# Substitutions in a nanobody against archaeal inosine-5'-monophosphate dehydrogenase

Target sequence: METGVKAGDCMRRSLVTISEDASMYEAARVMTEAKVGGLLVTDSKKKIYAIMTDDDIVRKAVATKKMDLKVKDIASKPLVGVSASADINEAAKLMGQKNIKRLAVFDAGKIVGIMSERDIVRISPSLYDLIAEKEHLKQ

Starting nanobody, numbered sequentially along the chain: QVQLAESGGGLVQPGGSLRLSCSASGGSDDFLGEGWYRQAPGKQRELVASIFNIEVVGTNYADSVKGRFTISRDNVEKRVYLEMNNLKPEDTAVYYCNANDNEDDYWGQGTQVTVSS

The predicted pose of the binder on its target:
Amino acid sequence: METGVKAGDCMRRSLVTISEDASMYEAARVMTEAKVGGLLVTDSKKKIYAIMTDDDIVRKAVATKKMDLKVKDIASKPLVGVSASADINEAAKLMGQKNIKRLAVFDAGKIVGIMSERDIVRISPSLYDLIAEKEHLKQ
Amino acid sequence: QVQLAESGGGLVQPGGSLRLSCSASGGSDDFLGEGWYRQAPGKQRELVASIFNIEVVGTNYADSVKGRFTISRDNVEKRVYLEMNNLKPEDTAVYYCNANDNEDDYWGQGTQVTVSS
């Protein structure tokens, strides 16, 4: 079931990053200023290795009263992605299988963007069902 | 300092096969992706194949090599391979290994592949 729409055609191209040593407060500020719900996490060598989301902050730090955690303590691992040339139905399937709502998008071995569930649903609302079947596919 | 080294190039007849190998030295193995590029005389360097060091759906091959070339990685030996089958004269080029950590690109010195009858 191909849509004909590539991941690279609907991704967010601006790479907004955060240091793994940053505080939850700084991460939330960067998300707010950049108007994004997910950040690419960098290590001390500025290598991107993870994604952290606003949902991570809410569920893992705020709700548990652990605001002294660093980005590295709550960021999702391992980093999961799709090729920019992949059809967005493959991205939706991967999101469902991994129970995630954001993916890194790769082209020629480099991260070139981030794609969210919202980006996919905006283009093809029917793919929401593939994402929503995640519990069935995880087993 | 990261250093990449290619091997496996050479002269081969049309329809033949070659296997290119790329190794990395200098203490880094934290690349996000690796790949092969080629440059024929008078042309721009072009992507041939890329592979990712993390879980990524899809691989990236140039249309001209799909079905004939295969990229693979040995994570234990830290080597990237390019299996080239059914080679054609148009595949003649210098082939370069590339690695990327999303801040810097690293390049090998290149290995010549010549396909001639």
């Amino acid at each position: 079931m191909e849509t004909g729409v590539k991941a690279g055609d609907c991704m967010r191209r601006s790479l907004v990053t955060i240091s793994e040593d940053a505080s939850m407060y700084e991460a939330a500020r960067v998300m707010t200023e950049a108007k994004v719900g997910g950040l690419l996490v960098t290590d001390s060598k500025k290598k991107i290795y993870a994604i952290m989301t606003d949902d991570d902050i809410v569920r893992k730090a705020v709700a548990t009263k652990k605001m002294d955690l660093k980005v590295k303590d709550i960021a999702s691992k391992p980093l999961v992605g799709v090729s920019a040339s992949a059809d967005i139905n493959e991205a939706a399937k991967l999101m469902g299988q991994k129970n995630i709502k954001r993916l890194a998008v790769f082209d020629a071995g480099k991260i070139v963007g981030i794609m969210s569930e919202r980006d996919i649903v905006r283009i093809s609302p029917s793919l929401y069902d593939l994402i929503a079947e995640k519990e069935h596919l995880k087993q | 300092q990261v250093q990449l080294a290619e091997s496996g190039g050479g002269l081969v007849q049309p329809g033949g096969s070659l296997r290119l190998s790329c190794s990395a030295s200098g203490g880094s193995d934290d690349f996000l992706g690796e790949g092969w590029y080629r440059q024929a005389p008078g042309k721009q360097r072009e992507l041939v194949a890329s592979i990712f060091n993390i879980e990524v759906v899809g691989t990236n091959y140039a249309d001209s090599v799909k079905g004939r070339f295969t990229i693979s990685r040995d994570n234990v030996e830290k080597r990237v391979y390019l299996e080239m089958n059914n080679l054609k004269p148009e595949d003649t080029a210098v082939y370069y290994c590339n690695a990327n950590d999303n801040e810097d690109d690293y390049w090998g010195q290149g290995t010549q592949v010549t396909v001639s009858s």

All structures and binding effects described here were predicted by computation, not measured in a laboratory.

## Mutant 1

The substitution p.Asn102Gly removed a CDR3 side chain whose contacts were unknown, since the starting nanobody had no reliable pose on the target. Under this change, predicted binding was worse. The mutant's placement was also uncertain, so no contact explained the loss.

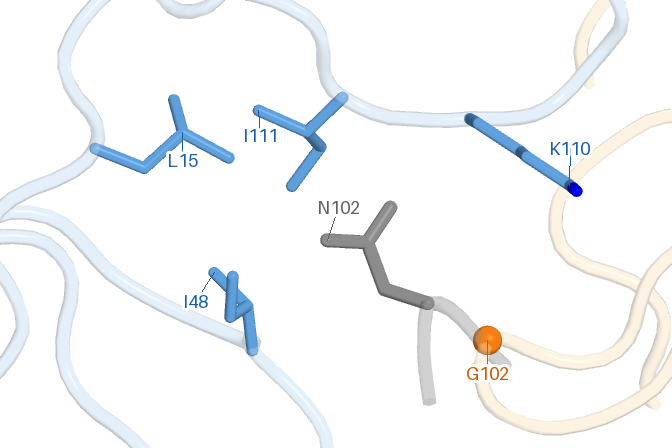
Position 102 in p.Asn102Gly (old side chain gray, new residue orange), with target Ile48, Lys110 and Ile111 in blue. The close-ups each come from a single predicted structure, whose polar contacts are dashed; the text follows the consensus of the predictions, so the two can differ.

## Mutant 2

In CDR1, p.Phe31Met + p.Leu32Thr replaced two hydrophobic residues with no established partners. Afterwards, the nanobody was expected to bind much as before. It still lacked a dependable pose, and the starting design remained the current lead.

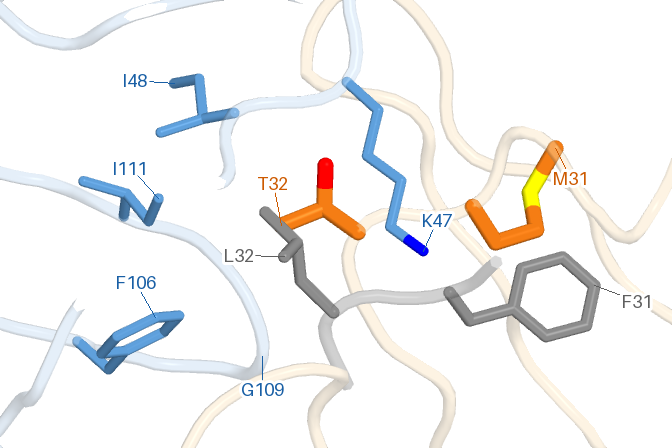
The pair p.Phe31Met + p.Leu32Thr with target Lys47, Phe106 and Ile111.

## Mutant 3

In CDR2, p.Glu55Val + p.Val57Tyr removed a charge and added an aromatic ring, again where contacts were unknown. With this pair, the modelled grip was worse. No trustworthy pose emerged to show why.

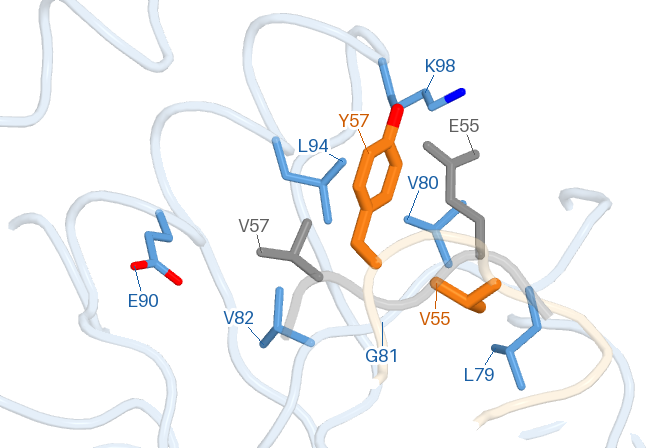
The pair p.Glu55Val + p.Val57Tyr with target Gly81, Glu90, Leu94 and Lys98.

## Mutant 4

Also in CDR2, p.Val57Pro + p.Gly58Glu altered two residues without known partners. Under these substitutions, predicted binding weakened. The pose stayed unresolved, although adding proline and removing glycine both generally restrict a backbone.

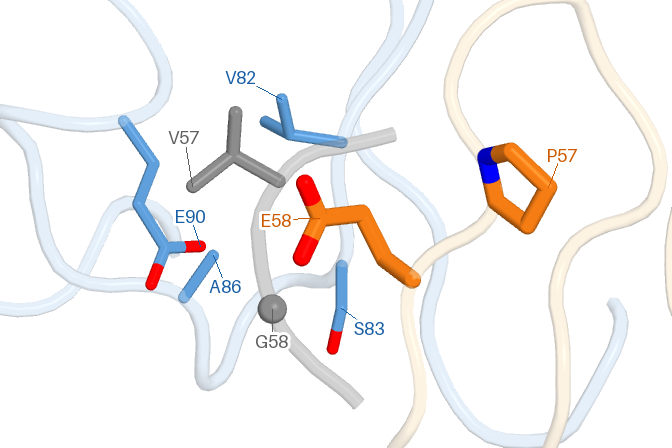
The pair p.Val57Pro + p.Gly58Glu with target Ser83 and Glu90, the old binder superimposed on the new pose.

## Mutant 5

The CDR2 substitution p.Ser50Trp replaced a small polar residue whose contacts were undefined. After it, the nanobody was predicted to bind far more tightly. A credible pose appeared, with Trp50 against target Ala108 and Gly109. These small loop residues probably left room for the broad ring to lie close. This mutant became the current lead.

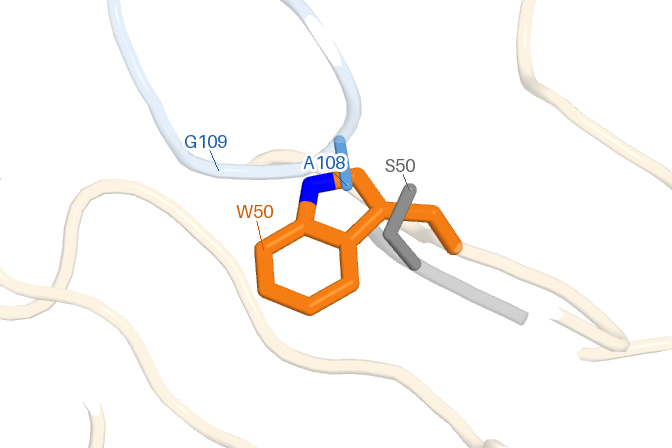
The substitution p.Ser50Trp with target Ala108 and Gly109.

## Mutant 6

In CDR3, p.Asp101Asn + p.Glu103Ile removed two negative charges. Asp101 had packed and formed a salt bridge with target Lys47, while Glu103 had touched target Lys46. With both changes, the predicted grip improved. Asn101 only grazed Lys47, but Ile103 rested against both lysines. Packing on their hydrocarbon stems may have outweighed the lost bridge, though neither substitution was tested alone. Both were carried forward.

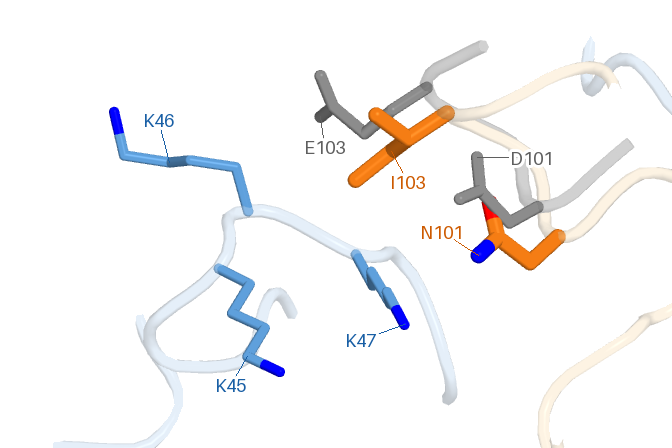
The pair p.Asp101Asn + p.Glu103Ile with target Lys45, Lys46 and Lys47.

## Mutant 7

The CDR3 substitution p.Asp105Leu removed an aspartate that had formed a salt bridge with target Lys110. Under it, computed binding was worse. Leu105 found no lasting partner, suggesting that a useful charge pair had been given up for nothing.

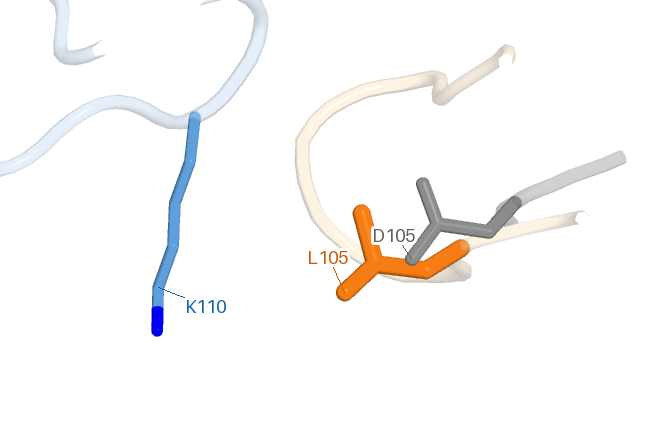
The substitution p.Asp105Leu with target Lys110.

## Mutant 8

With p.Asn101Phe, a ring replaced the CDR3 asparagine that had brushed target Lys47. Afterwards, the nanobody was predicted to bind more loosely. Phe101 and binder Asn102 both leaned on Lys47, but binder Asp30 lost its salt bridge to that lysine, and Ile103 left target Lys46. The added bulk seemingly displaced more than it contributed.

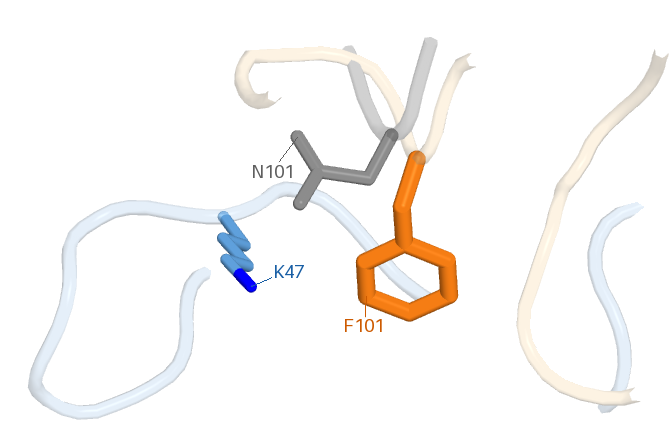
The substitution p.Asn101Phe with target Lys47.

## Mutant 9

In CDR2, p.Phe52Met replaced a ring that had rested on target Phe106 and Ala108. With methionine, the modelled grip was worse. Met52 touched Phe106 and Gly109, and binder Asp30, Leu32 and Trp50 gained packing. However, the Asp30 bridge to target Lys47 disappeared, as did contacts of binder Val57 with target Glu90 and binder Asn100 with target Gly109. The rigid ring had perhaps seated the loops better.

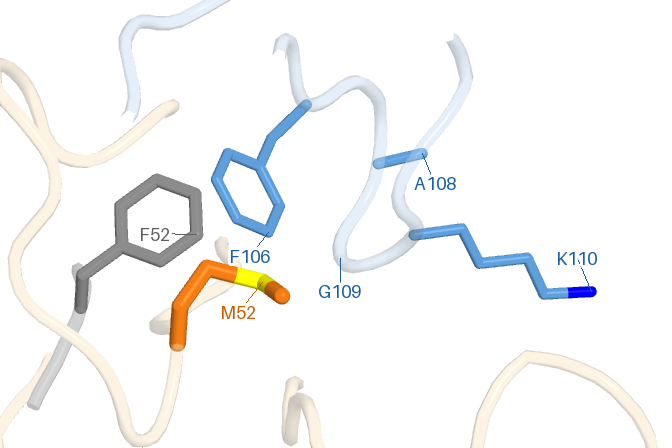
The substitution p.Phe52Met with target Phe106, Ala108 and Gly109.

## Mutant 10

The substitution p.Asn102Gly was tried again, now in the current lead, where Asn102 lay against target Ile111. Under it, predicted binding was better. Gly102 formed a backbone-to-backbone hydrogen bond with Ile111, perhaps because glycine allowed a closer approach to that strand.

In CDR1, Asp29 gained a backbone hydrogen bond to target Lys47, Asp30 switched its salt bridge from Lys47 to Lys45, and Leu32 reached target Leu79. Binder Ile103 left Lys46 and Lys47. This mutant became the current lead. The contrast with mutant 1 suggested that glycine's value depended on the substitutions made since.

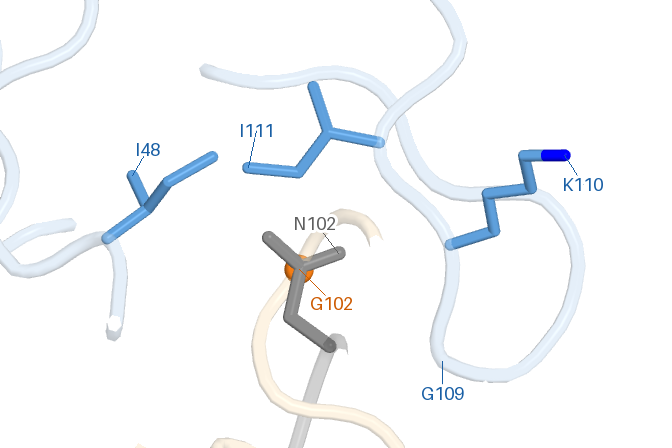
The substitution p.Asn102Gly with target Ile48, Lys110 and Ile111.

## Mutant 11

In CDR3, p.Asn100Arg + p.Asn101Ala replaced two asparagines. Asn100 had touched target Gly109, while Asn101 had packed on target Lys47 and hydrogen-bonded to Ile48, backbone to backbone. After these changes, computed binding was far looser.

Arg100 contacted Gly109 and Lys110, and Ala101 kept only the backbone bond. Binder Asp29 and Asp30 lost their bonds to the target's lysines, and Phe52 left Gly109. A positive charge beside Lys110, lost packing on Lys47, or both could have been responsible.

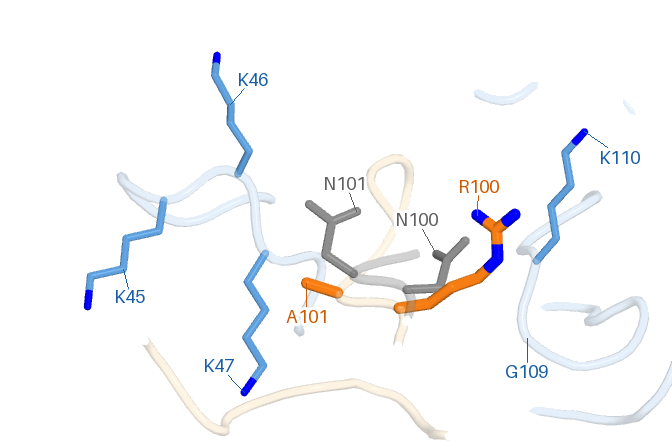
The pair p.Asn100Arg + p.Asn101Ala with target Lys47, Gly109 and Lys110.

## Mutant 12

The pair p.Leu32Gly + p.Glu55Tyr spanned CDR1 and CDR2. Leu32 had nestled against target Lys47, Leu79 and Phe106, while Glu55 had made a backbone hydrogen bond with target Gly81 and a salt bridge with Lys98. With both replaced, the predicted grip was far worse. No reliable pose survived. Removing hydrophobic packing and a charge pair plausibly caused this, but their shares could not be separated.

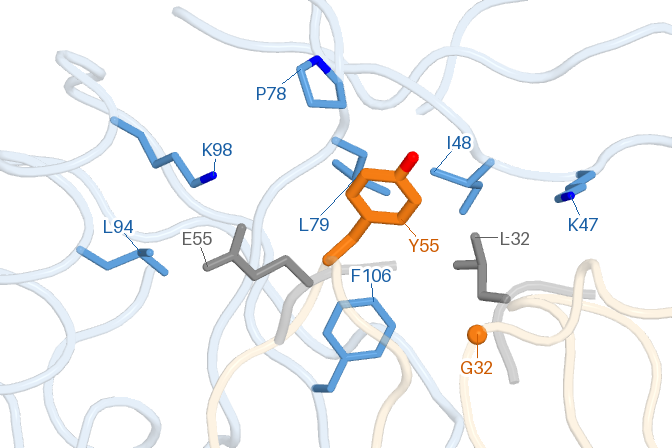
The pair p.Leu32Gly + p.Glu55Tyr with target Leu79, Lys98 and Phe106.

## Mutant 13

The substitution p.Gly102Phe added a ring where the CDR3 backbone had hydrogen-bonded to target Ile111. Under it, computed binding declined. Phe102 packed against target Ile48 and Ile111, and binder Ile103 regained Lys46, but the backbone bond vanished. Binder Asp29, Leu32 and Phe52 also lost contacts. In this pose, a side chain at 102, whether asparagine or phenylalanine, seemed to hold the backbones apart.

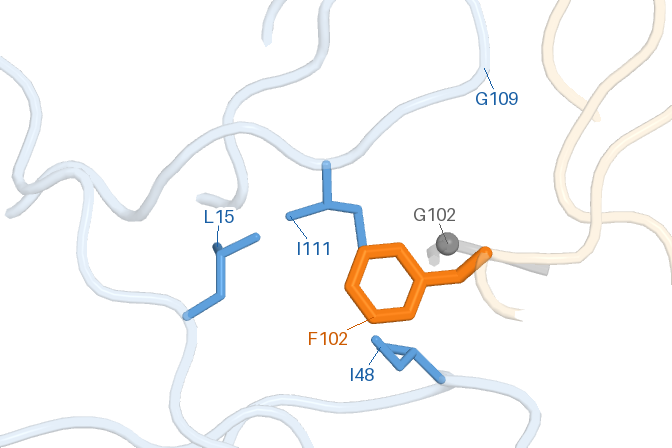
The substitution p.Gly102Phe with target Ile48 and Ile111.

## Mutant 14

In CDR2, p.Val56Tyr enlarged a residue that had fitted against the target's strand residues Gly81, Val82 and Phe106. After this change, the nanobody was expected to bind much more loosely. Its placement became uncertain, possibly because tyrosine was too large for the space valine had filled.

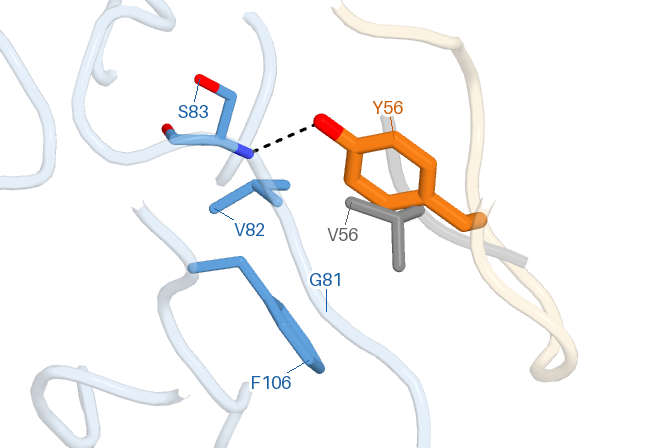
The substitution p.Val56Tyr with target Gly81, Val82 and Phe106.

## Mutant 15

The CDR2 substitution p.Ile54Leu moved the branch point of a side chain that had touched target Leu79 and Phe106. With leucine, the modelled grip was far worse. Leu54 kept only Leu79. Binder Asp29 and Asp30 lost their lysine bonds, and Phe52 left target Gly109. Shape evidently mattered here even at equal size.

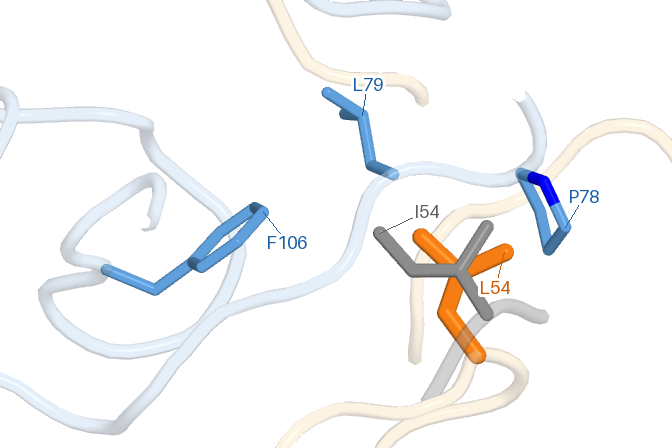
The substitution p.Ile54Leu with target Leu79 and Phe106.

## What this target wants from a binder

The best design was mutant 10, carrying p.Ser50Trp + p.Asp101Asn + p.Asn102Gly + p.Glu103Ile. It was predicted to bind far better than the start, with moderate confidence in its interface.

Final sequence: QVQLAESGGGLVQPGGSLRLSCSASGGSDDFLGEGWYRQAPGKQRELVAWIFNIEVVGTNYADSVKGRFTISRDNVEKRVYLEMNNLKPEDTAVYYCNANNGIDDYWGQGTQVTVSS

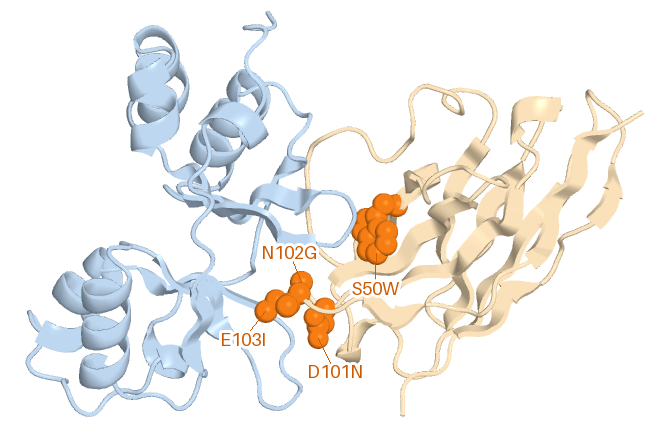
The final complex, with the target pale blue, the binder pale orange and the substituted side chains as orange spheres.

The predictions favored aromatic rings at binder positions 50 and 52, covering target Ala108 and Gly109, with tryptophan at 50 bringing the largest gain. Around target Phe106, they favored closely fitting aliphatic residues: binder Leu32, Ile54 and Val56.

Backbone hydrogen bonds also held the modelled interface. Binder Glu55 and Val57 paired with the target's Gly81–Ser83 strand, and binder Asn101 and Gly102 with target Ile48 and Ile111. Position 102 did best without a side chain once the pose was established.

The predictions supported keeping acids at binder positions 30, 55 and 105, which bridged to target lysines, while 101 and 103 did better as a neutral pair. They disfavored aromatic bulk at 56, 101 and 102, methionine at 52, leucine at 54 or 105, and arginine at 100 combined with alanine at 101.